Substitutions in a nanobody designed against a Lapidilactobacillus DUF1659 protein

The starting design is a 117-residue nanobody, and its target is a DUF1659 domain-containing protein from Lapidilactobacillus. The model finds no position for it on the target that can be trusted, so there are no initial contacts to describe. Nothing is measured in a lab: both the structures and the effects of substitutions are computed.

Target sequence, possibly a single domain of the protein: MEKKWESTSLAYTLMGDSYPEGKKIRKFSNAAESPTEEQLGRFGDAIAKLGLGDTAMMVELTTKKRMAL

Starting nanobody: QVQLQESGGGLVQPGGSLRLSCAASGSISSDYYMGWYRQAPGKQREPVAISPSVTNIFYAEPVKGRFTISRDNAQNKVYLQMNSLKPEDTAVYYCWLIDMRTKTLSWGQGTQVTVSS

Folding the sequences together gives this model.
């Protein structure tokens, strides 16, 4: 009985002057099981570029695995 | 600078489908991140789908499982297949491109999608 990876979700914290408290959390799904640091960084840069002067400060990964009993 | 032109928007009933297309004026590079974002009236723009490559694709949580982005690099096009549409999907949808070498953002004029019964 092995744990099987089901999904990985990302939550990026973006900092920007346009946000009510200077930050916003954006969530994405369909991430690879084990994204590299480079992939996470480039993705954050892209998301920040889409915002008006945003900076990606942090990413949280949530991994879901299932195991049949 | 790459020029982008969206098409395929319109009025659709809840549960319906639409396919958006985005034509790029130049060759699509492996250094280009492409995708879609949307903006509803009175709301901030939000990412919908991001395609760093043909095979590496991310979706915003609200559209996961309902929308599919694809790229046709040979024809310089990006598509967004939207299924199971909901009223909250009503927005102007923009195709975008970021040249990751220069961090230059390009986007089109947008196409209206309205989901109403």
């Amino acid at each position: 009985m092995e744990k099987k990876w089901e999904s990985t979700s990302l939550a990026y914290t973006l900092m920007g002057d346009s946000y009510p408290e200077g930050k916003k959390i954006r969530k994405f799904s369909n991430a690879a099981e084990s994204p590299t640091e480079e992939q996470l960084g480039r993705f954050g840069d892209a998301i920040a570029k889409l915002g008006l002067g945003d900076t990606a400060m942090m990413v949280e990964l949530t991994t879901k695995k299932r195991m049949a009993l | 600078q790459v020029q982008l032109q969206e098409s395929g928007g319109g009025l659709v009933q809840p549960g319906g489908s639409l396919r958006l297309s985005c034509a790029a004026s130049g060759s699509i590079s492996s250094d280009y991140y492409m995708g879609w974002y949307r903006q509803a009236p009175g709301k901030q723009r939000e990412p919908v789908a991001i395609s760093p490559s043909v095979t590496n694709i991310f979706y915003a949580e609200p559209v996961k499982g309902r929308f599919t982005i694809s790229r046709d690099n040979a024809q310089n096009k990006v598509y967004l297949q939207m299924n199971s549409l909901k009223p909250e999907d009503t927005a102007v949808y923009y195709c975008w491109l970021i040249d990751m070498r220069t961090k230059t953002l390009s986007w089109g004029q947008g196409t209206q999608v309205t989901v109403s019964s």

Numbering runs sequentially along each chain and follows no antibody scheme. Each mutant is built on the template, meaning the best design so far, and compared with it. Substitutions are always in the binder, and target residues are identified as such.

Mutant 1. Y33G removes the side chain of a CDR1 tyrosine, and Y59F takes the hydroxyl off a CDR2 tyrosine. Neither old residue has contacts that can be assigned. Per the model, binding moves downward relative to the template. The mutant has no reliable placement either, so contacts cannot explain the drop, and the two effects cannot be separated. The starting design remains the template.

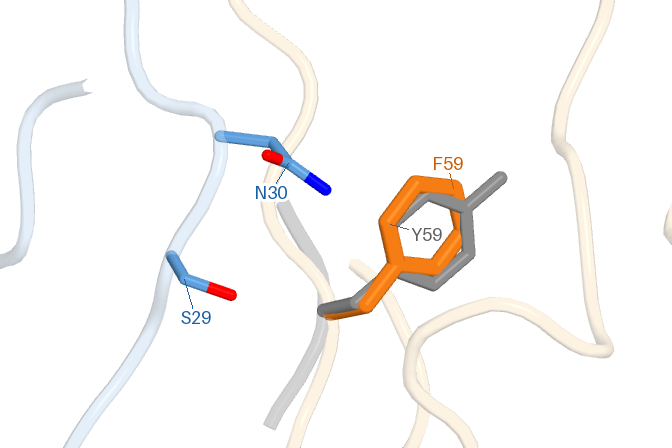
Y59F near target S29 and N30, with the old side chain gray, the new one orange and target residues blue, as in all the close-ups. In every panel, a dashed line is a polar contact in that particular model; the text goes by what most predictions agree on, which may be fewer bonds.

Mutant 2. I50V in CDR2 and I98V in CDR3 each shorten an isoleucine by one carbon, at positions with no known partners so far. Against the template, the pair likely loses on predicted binding. The placement stays uncertain. Reduced hydrophobic surface is a possible cause, but no contacts confirm it, and neither substitution is kept.

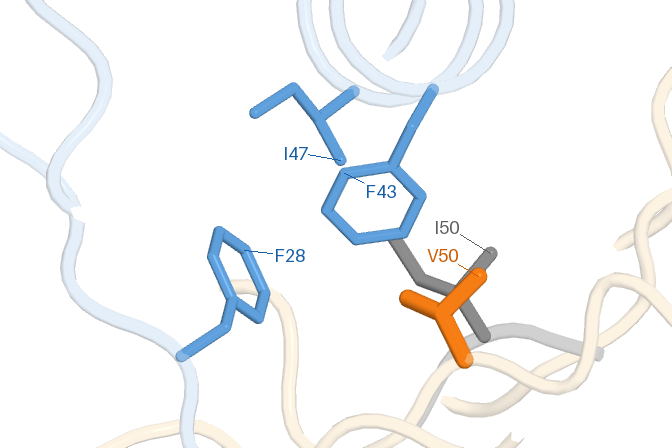
I50V with target F28, F43 and I47.

Mutant 3. Y33V replaces the CDR1 tyrosine, still without assigned contacts, with a small branched side chain. It makes for a worse predicted binder. Again no dependable pose emerges, but because this substitution comes alone, it does show that the model prefers tyrosine to valine here. Y33 stays.

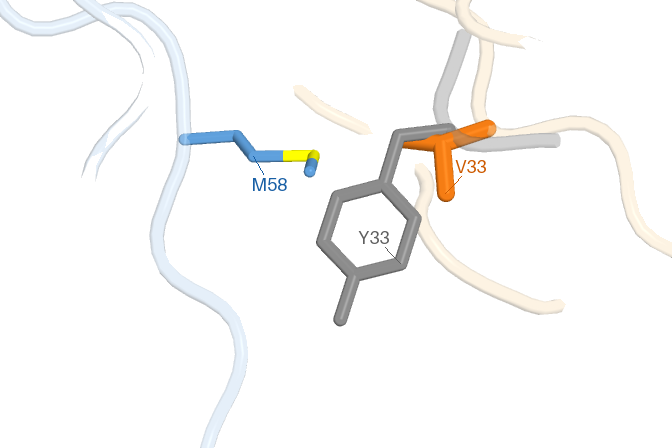
Y33V with target M58, shown with the old binder laid onto the new pose.

Mutant 4. N56S and F58I both fall in CDR2, exchanging an amide for a small hydroxyl and an aromatic ring for a branched aliphatic group. The template offers no trustworthy contacts for either position. Modelled binding moves upward. The nanobody now has a credible pose, with I58 lying against the target's F28, in a strand, and F43, in a helix. S56 makes no consistent contact. Isoleucine may fit this hydrophobic spot better than the larger ring, although the paired change leaves the credit unassigned. This mutant becomes the template.

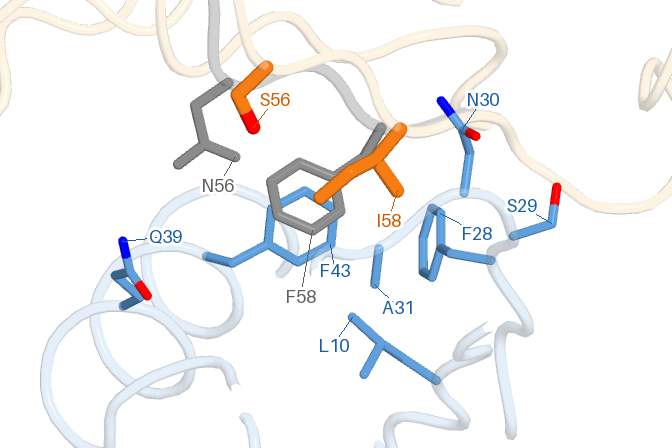
F58I and N56S with target L10, F28, S29, N30, A31, Q39 and F43.

Mutant 5. Y33A is combined with K103R in CDR3. In the template, Y33 rests on the target's helical R42, F43 and A46, while K103 forms a salt bridge with target D45 and a hydrogen bond to target K49 that involves backbone. The mutant is predicted to lose heavily on binding. It no longer settles into a reliable pose. Arginine retains the positive charge, whereas alanine gives up the whole ring, so Y33A is the more natural suspect. That would agree with the earlier small residues at 33, but K103R is not cleared. Both are dropped.

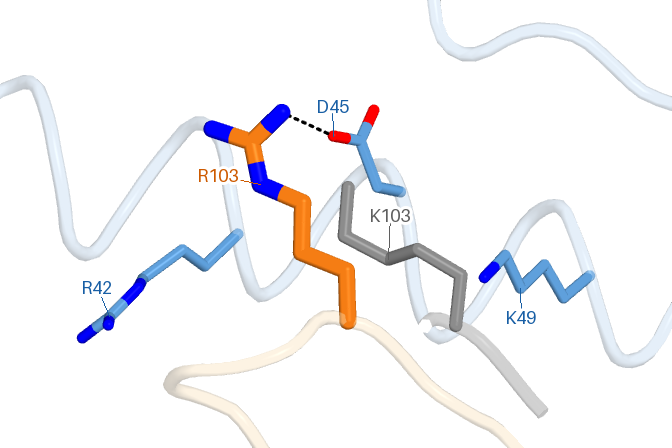
K103R with target R42, D45 and K49.

Mutant 6. P52L and I58L put two leucines into CDR2. Beforehand, P52 touches target F43, and I58 touches target F28 and F43. The result is a better predicted binder. L52 keeps the contact with F43, while L58 now meets target L10, A31 and F43. Elsewhere, Y33 gains a hydrogen bond to target R42 and Y59 gains a backbone-mediated one to target S29, while Y33 leaves target F43 and A60 leaves target F28. Leucine branches farther from the backbone than isoleucine does, which may let position 58 reach into the space between strand and helix. This comparison cannot divide the gain between the two leucines, and both enter the template.

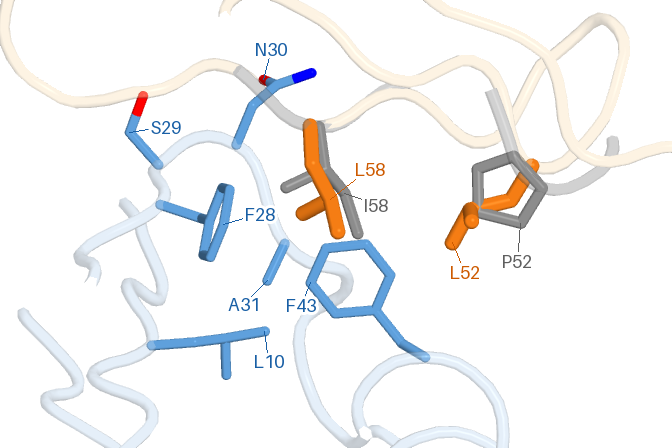
I58L and P52L with target L10, F28, S29, N30, A31 and F43.

Mutant 7. V54E puts a negative charge on a CDR2 position where valine makes no lasting contact with the target. Computed binding moves upward. The glutamate makes no lasting contact either, so direct interactions do not explain the gain. An exposed position may simply suit a charged side chain better than a hydrophobic one. E54 is carried into the template.

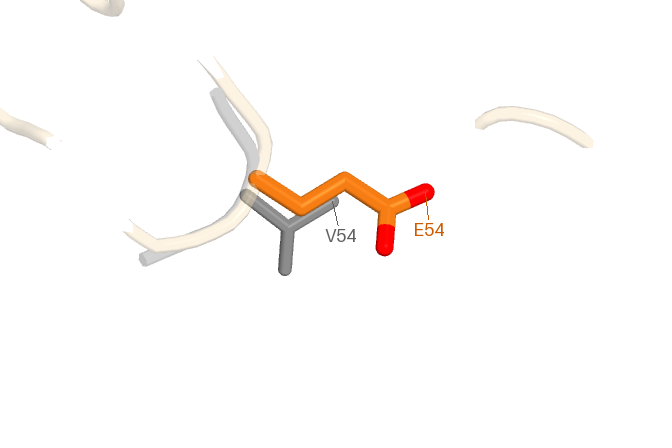
V54E, with no target residue close enough to be drawn.

Mutant 8. L58I returns isoleucine to the position where leucine sits against target L10, A31 and F43. Against the template, it likely loses on modelled binding. I58 goes back to target F28 and F43, and A60 regains its contact with target F28, but position 58 no longer reaches L10 or A31. The two residues are isomers, so shape is the probable cause. This single change also suggests that L58 contributed to the gain in mutant 6. The template keeps leucine.

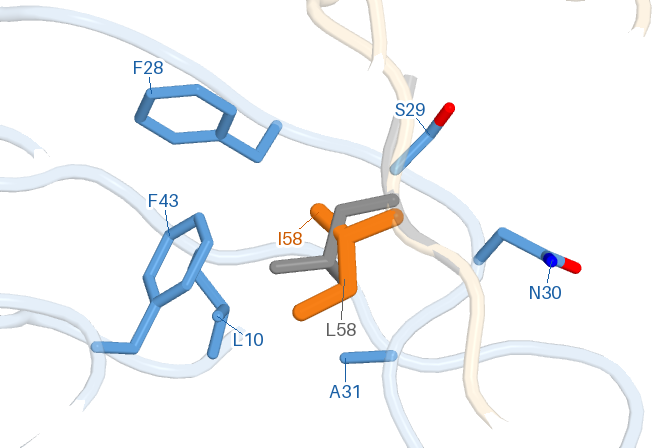
L58I with target L10, F28, S29, N30, A31 and F43.

Mutant 9. I98L makes the opposite isomer swap in CDR3, where I98 is nestled against the target's helical A46, K49 and L50. It makes for a much worse predicted binder. L98 still touches A46 and K49 but loses L50. The branch close to the backbone in isoleucine probably fills a space beside L50 that leucine leaves open. The preference between these isomers is therefore local, running one way at 58 and the other at 98. I98 is retained.

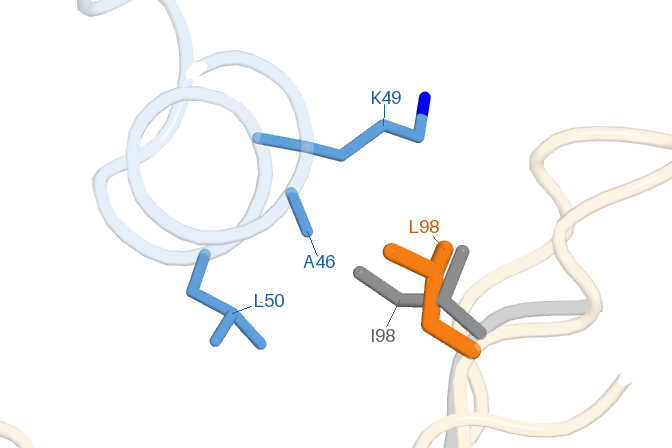
I98L with target A46, K49 and L50.

Mutant 10. I98F and T104N both alter CDR3. I98 contacts target A46, K49 and L50, whereas T104 only grazes target K49. Per the model, binding moves downward. F98 lies on target D45 and A46, away from K49 and L50, and N104 has no stable partner. Y33 picks up target F43, W96 picks up target A46, and K103 forms a salt bridge with target D45, yet these additions do not make up the difference. As with leucine at 98, the lost L50 contact is a plausible cause, though T104N may share responsibility. The template is unchanged.

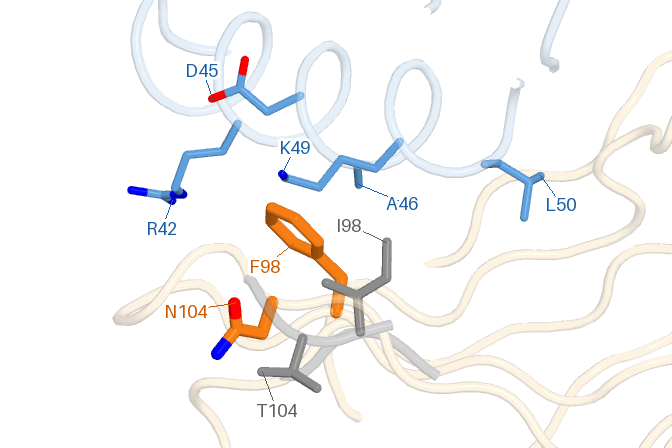
I98F and T104N with target R42, D45, A46, K49 and L50.

Mutant 11. W96M replaces a CDR3 tryptophan that leans on target L50 with a slimmer, flexible side chain. The prediction is that it loses to the template on binding by a wide margin. The model can no longer place the nanobody with confidence. Methionine is also hydrophobic, so the broad, rigid ring is probably what matters, either for covering L50 or for supporting nearby binder side chains. W96 stays.

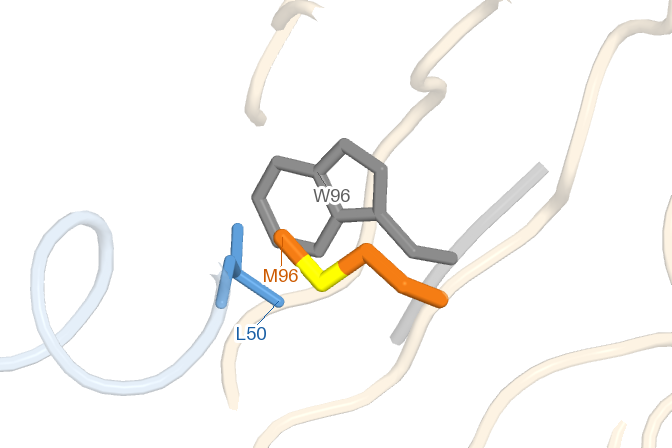
W96M with target L50.

Mutant 12. L58F restores the starting residue at the position that contacts target L10, A31 and F43. It makes for a far worse predicted binder. The pose becomes unreliable, as it was in the earlier designs carrying F58. The site seems too confined for an aromatic ring, which supports the view that removing this phenylalanine helped mutant 4. The substitution is discarded.

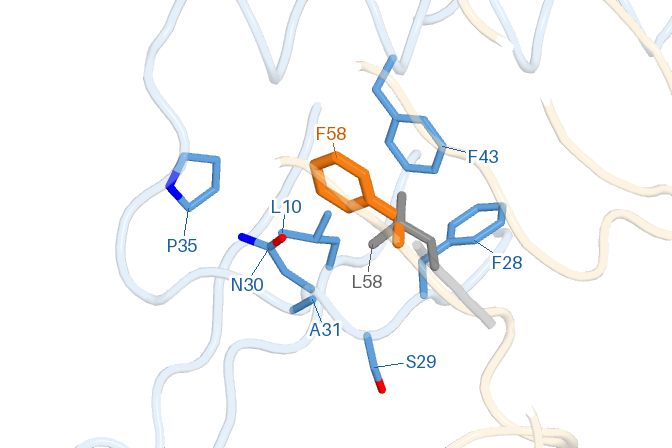
L58F with target L10, F28, S29, N30, A31, P35 and F43.

Mutant 13. L105Q introduces a polar amide in CDR3, where leucine sits on target K49 and L50. Modelled binding moves sharply downward. Q105 only brushes those two residues. W96 shifts from target L50 to A46, I50 loses target F28, and framework R45 loses its backbone-mediated hydrogen bond to target R26. Glutamine is presumably a poor partner for leucine and the aliphatic stem of lysine, and the disturbance appears to spread as far as the target's strand. L105 is kept.

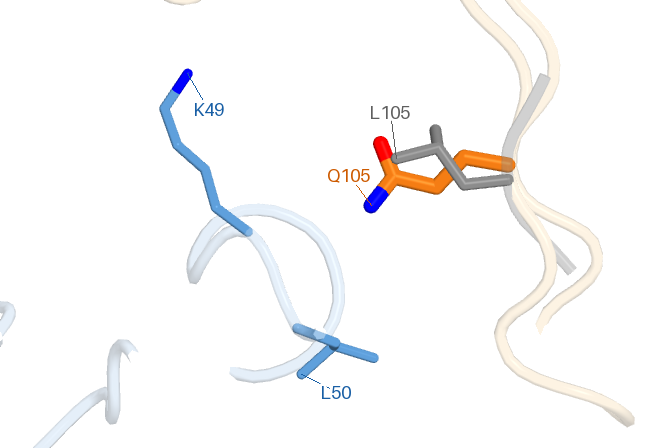
L105Q with target K49 and L50.

Mutant 14. L58I and L105I convert two leucines to isoleucine. L58 contacts target L10, A31 and F43, and L105 contacts target K49 and L50. The pair likely loses on computed binding. I58 again lies on target F28 and F43, and I105 holds only K49. Framework Y37 also loses target L50, and K103 loses its hydrogen bond to target K49. L58I is already unfavorable alone, so the cost of L105I is uncertain, although the thinner packing around L50 suggests a poorer fit. Neither is adopted.

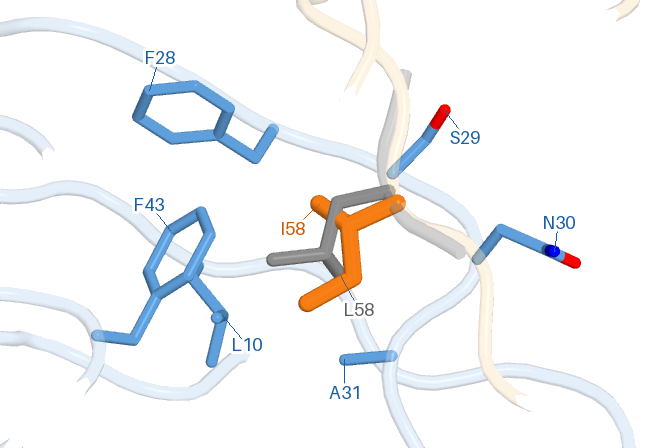
L58I with target L10, F28, S29, N30, A31 and F43.

Mutant 15. L58W and T104W install two tryptophans, one replacing the leucine against target L10, A31 and F43, the other a threonine at the fringe of target K49. Together they make for a much worse predicted binder. No convincing pose survives. Since phenylalanine alone disrupts position 58, crowding by a still larger ring could be explanation enough, and the effect of T104W remains unknown. The template stands.

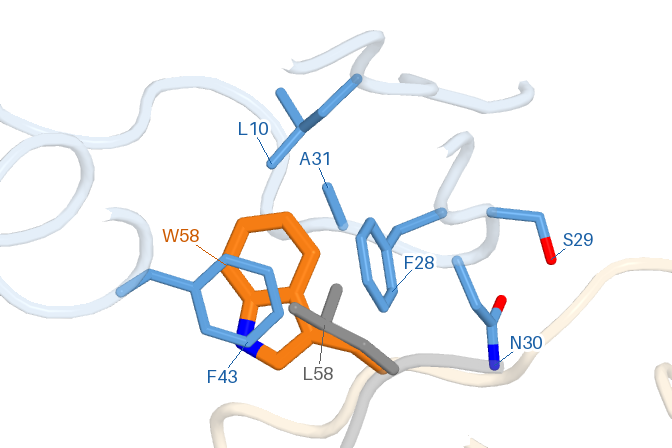
L58W with target L10, F28, S29, N30, A31 and F43.

Mutant 16. I50E is paired with L105I. The binder's I50 lies against target F28 and F43, and L105 against target K49 and L50. Per the model, binding moves steeply downward. The nanobody loses its defined placement. L105I is compatible with a pose in mutant 14, so suspicion falls mainly on I50E, which would bury a carboxylate against two phenylalanines, although it is not tested alone. Both substitutions are dropped.

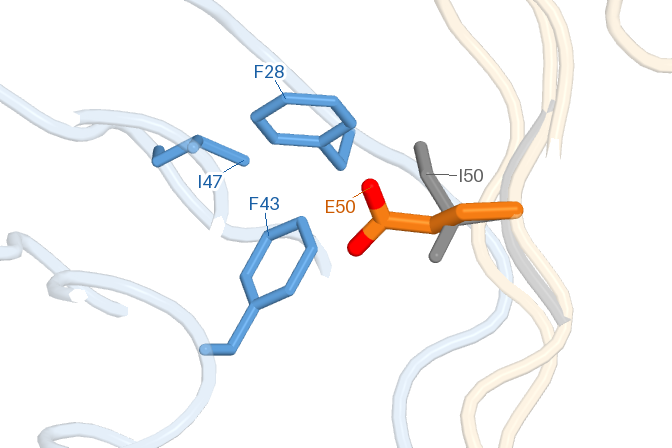
I50E with target F28, F43 and I47, shown with the mutant laid onto the earlier design's pose.

The best design overall is mutant 7, which differs from the start by P52L, V54E, N56S and F58L, all in CDR2. Its predicted binding is far better than that of the starting design, and the model has moderate confidence in its interface.

Final nanobody: QVQLQESGGGLVQPGGSLRLSCAASGSISSDYYMGWYRQAPGKQREPVAISLSETSILYAEPVKGRFTISRDNAQNKVYLQMNSLKPEDTAVYYCWLIDMRTKTLSWGQGTQVTVSS

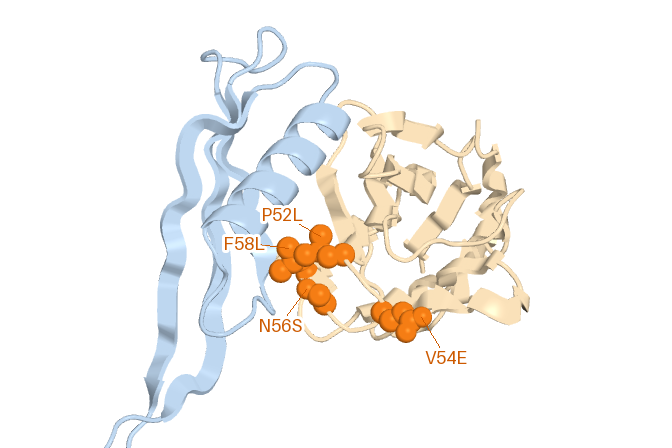
The final complex, with the target pale blue, the binder pale orange and the side chains that differ from the start as orange spheres.

The predictions favor a binder that covers two hydrophobic patches on this target. The first, around target F28 and F43 and extending to L10 and A31, takes the aliphatic CDR2 side chains I50, L52 and L58. Position 58 does best with leucine, less well with isoleucine, and poorly with aromatic rings. The second, around target A46, K49 and L50, takes W96, I98 and L105 from CDR3, supported by framework Y37 and W107. Here the predictions favor a broad ring at 96, isoleucine at 98 and leucine at 105, each in contact with target L50.

Polar contacts border these patches. Y33 hydrogen-bonds to target R42, and every mutant with a smaller residue there fares worse. E61 and Y59 pair backbone to backbone with target K27 and S29, while R45 and I57 add hydrogen bonds to target R26 and N30. Glutamate is favored over valine at 54, off the interface. The changes to avoid, going by the predictions, are extra bulk at 58, loss of the ring at 33 or 96, glutamine at 105 and probably a charge at 50. Even an exchange of leucine and isoleucine within these patches should not be assumed neutral.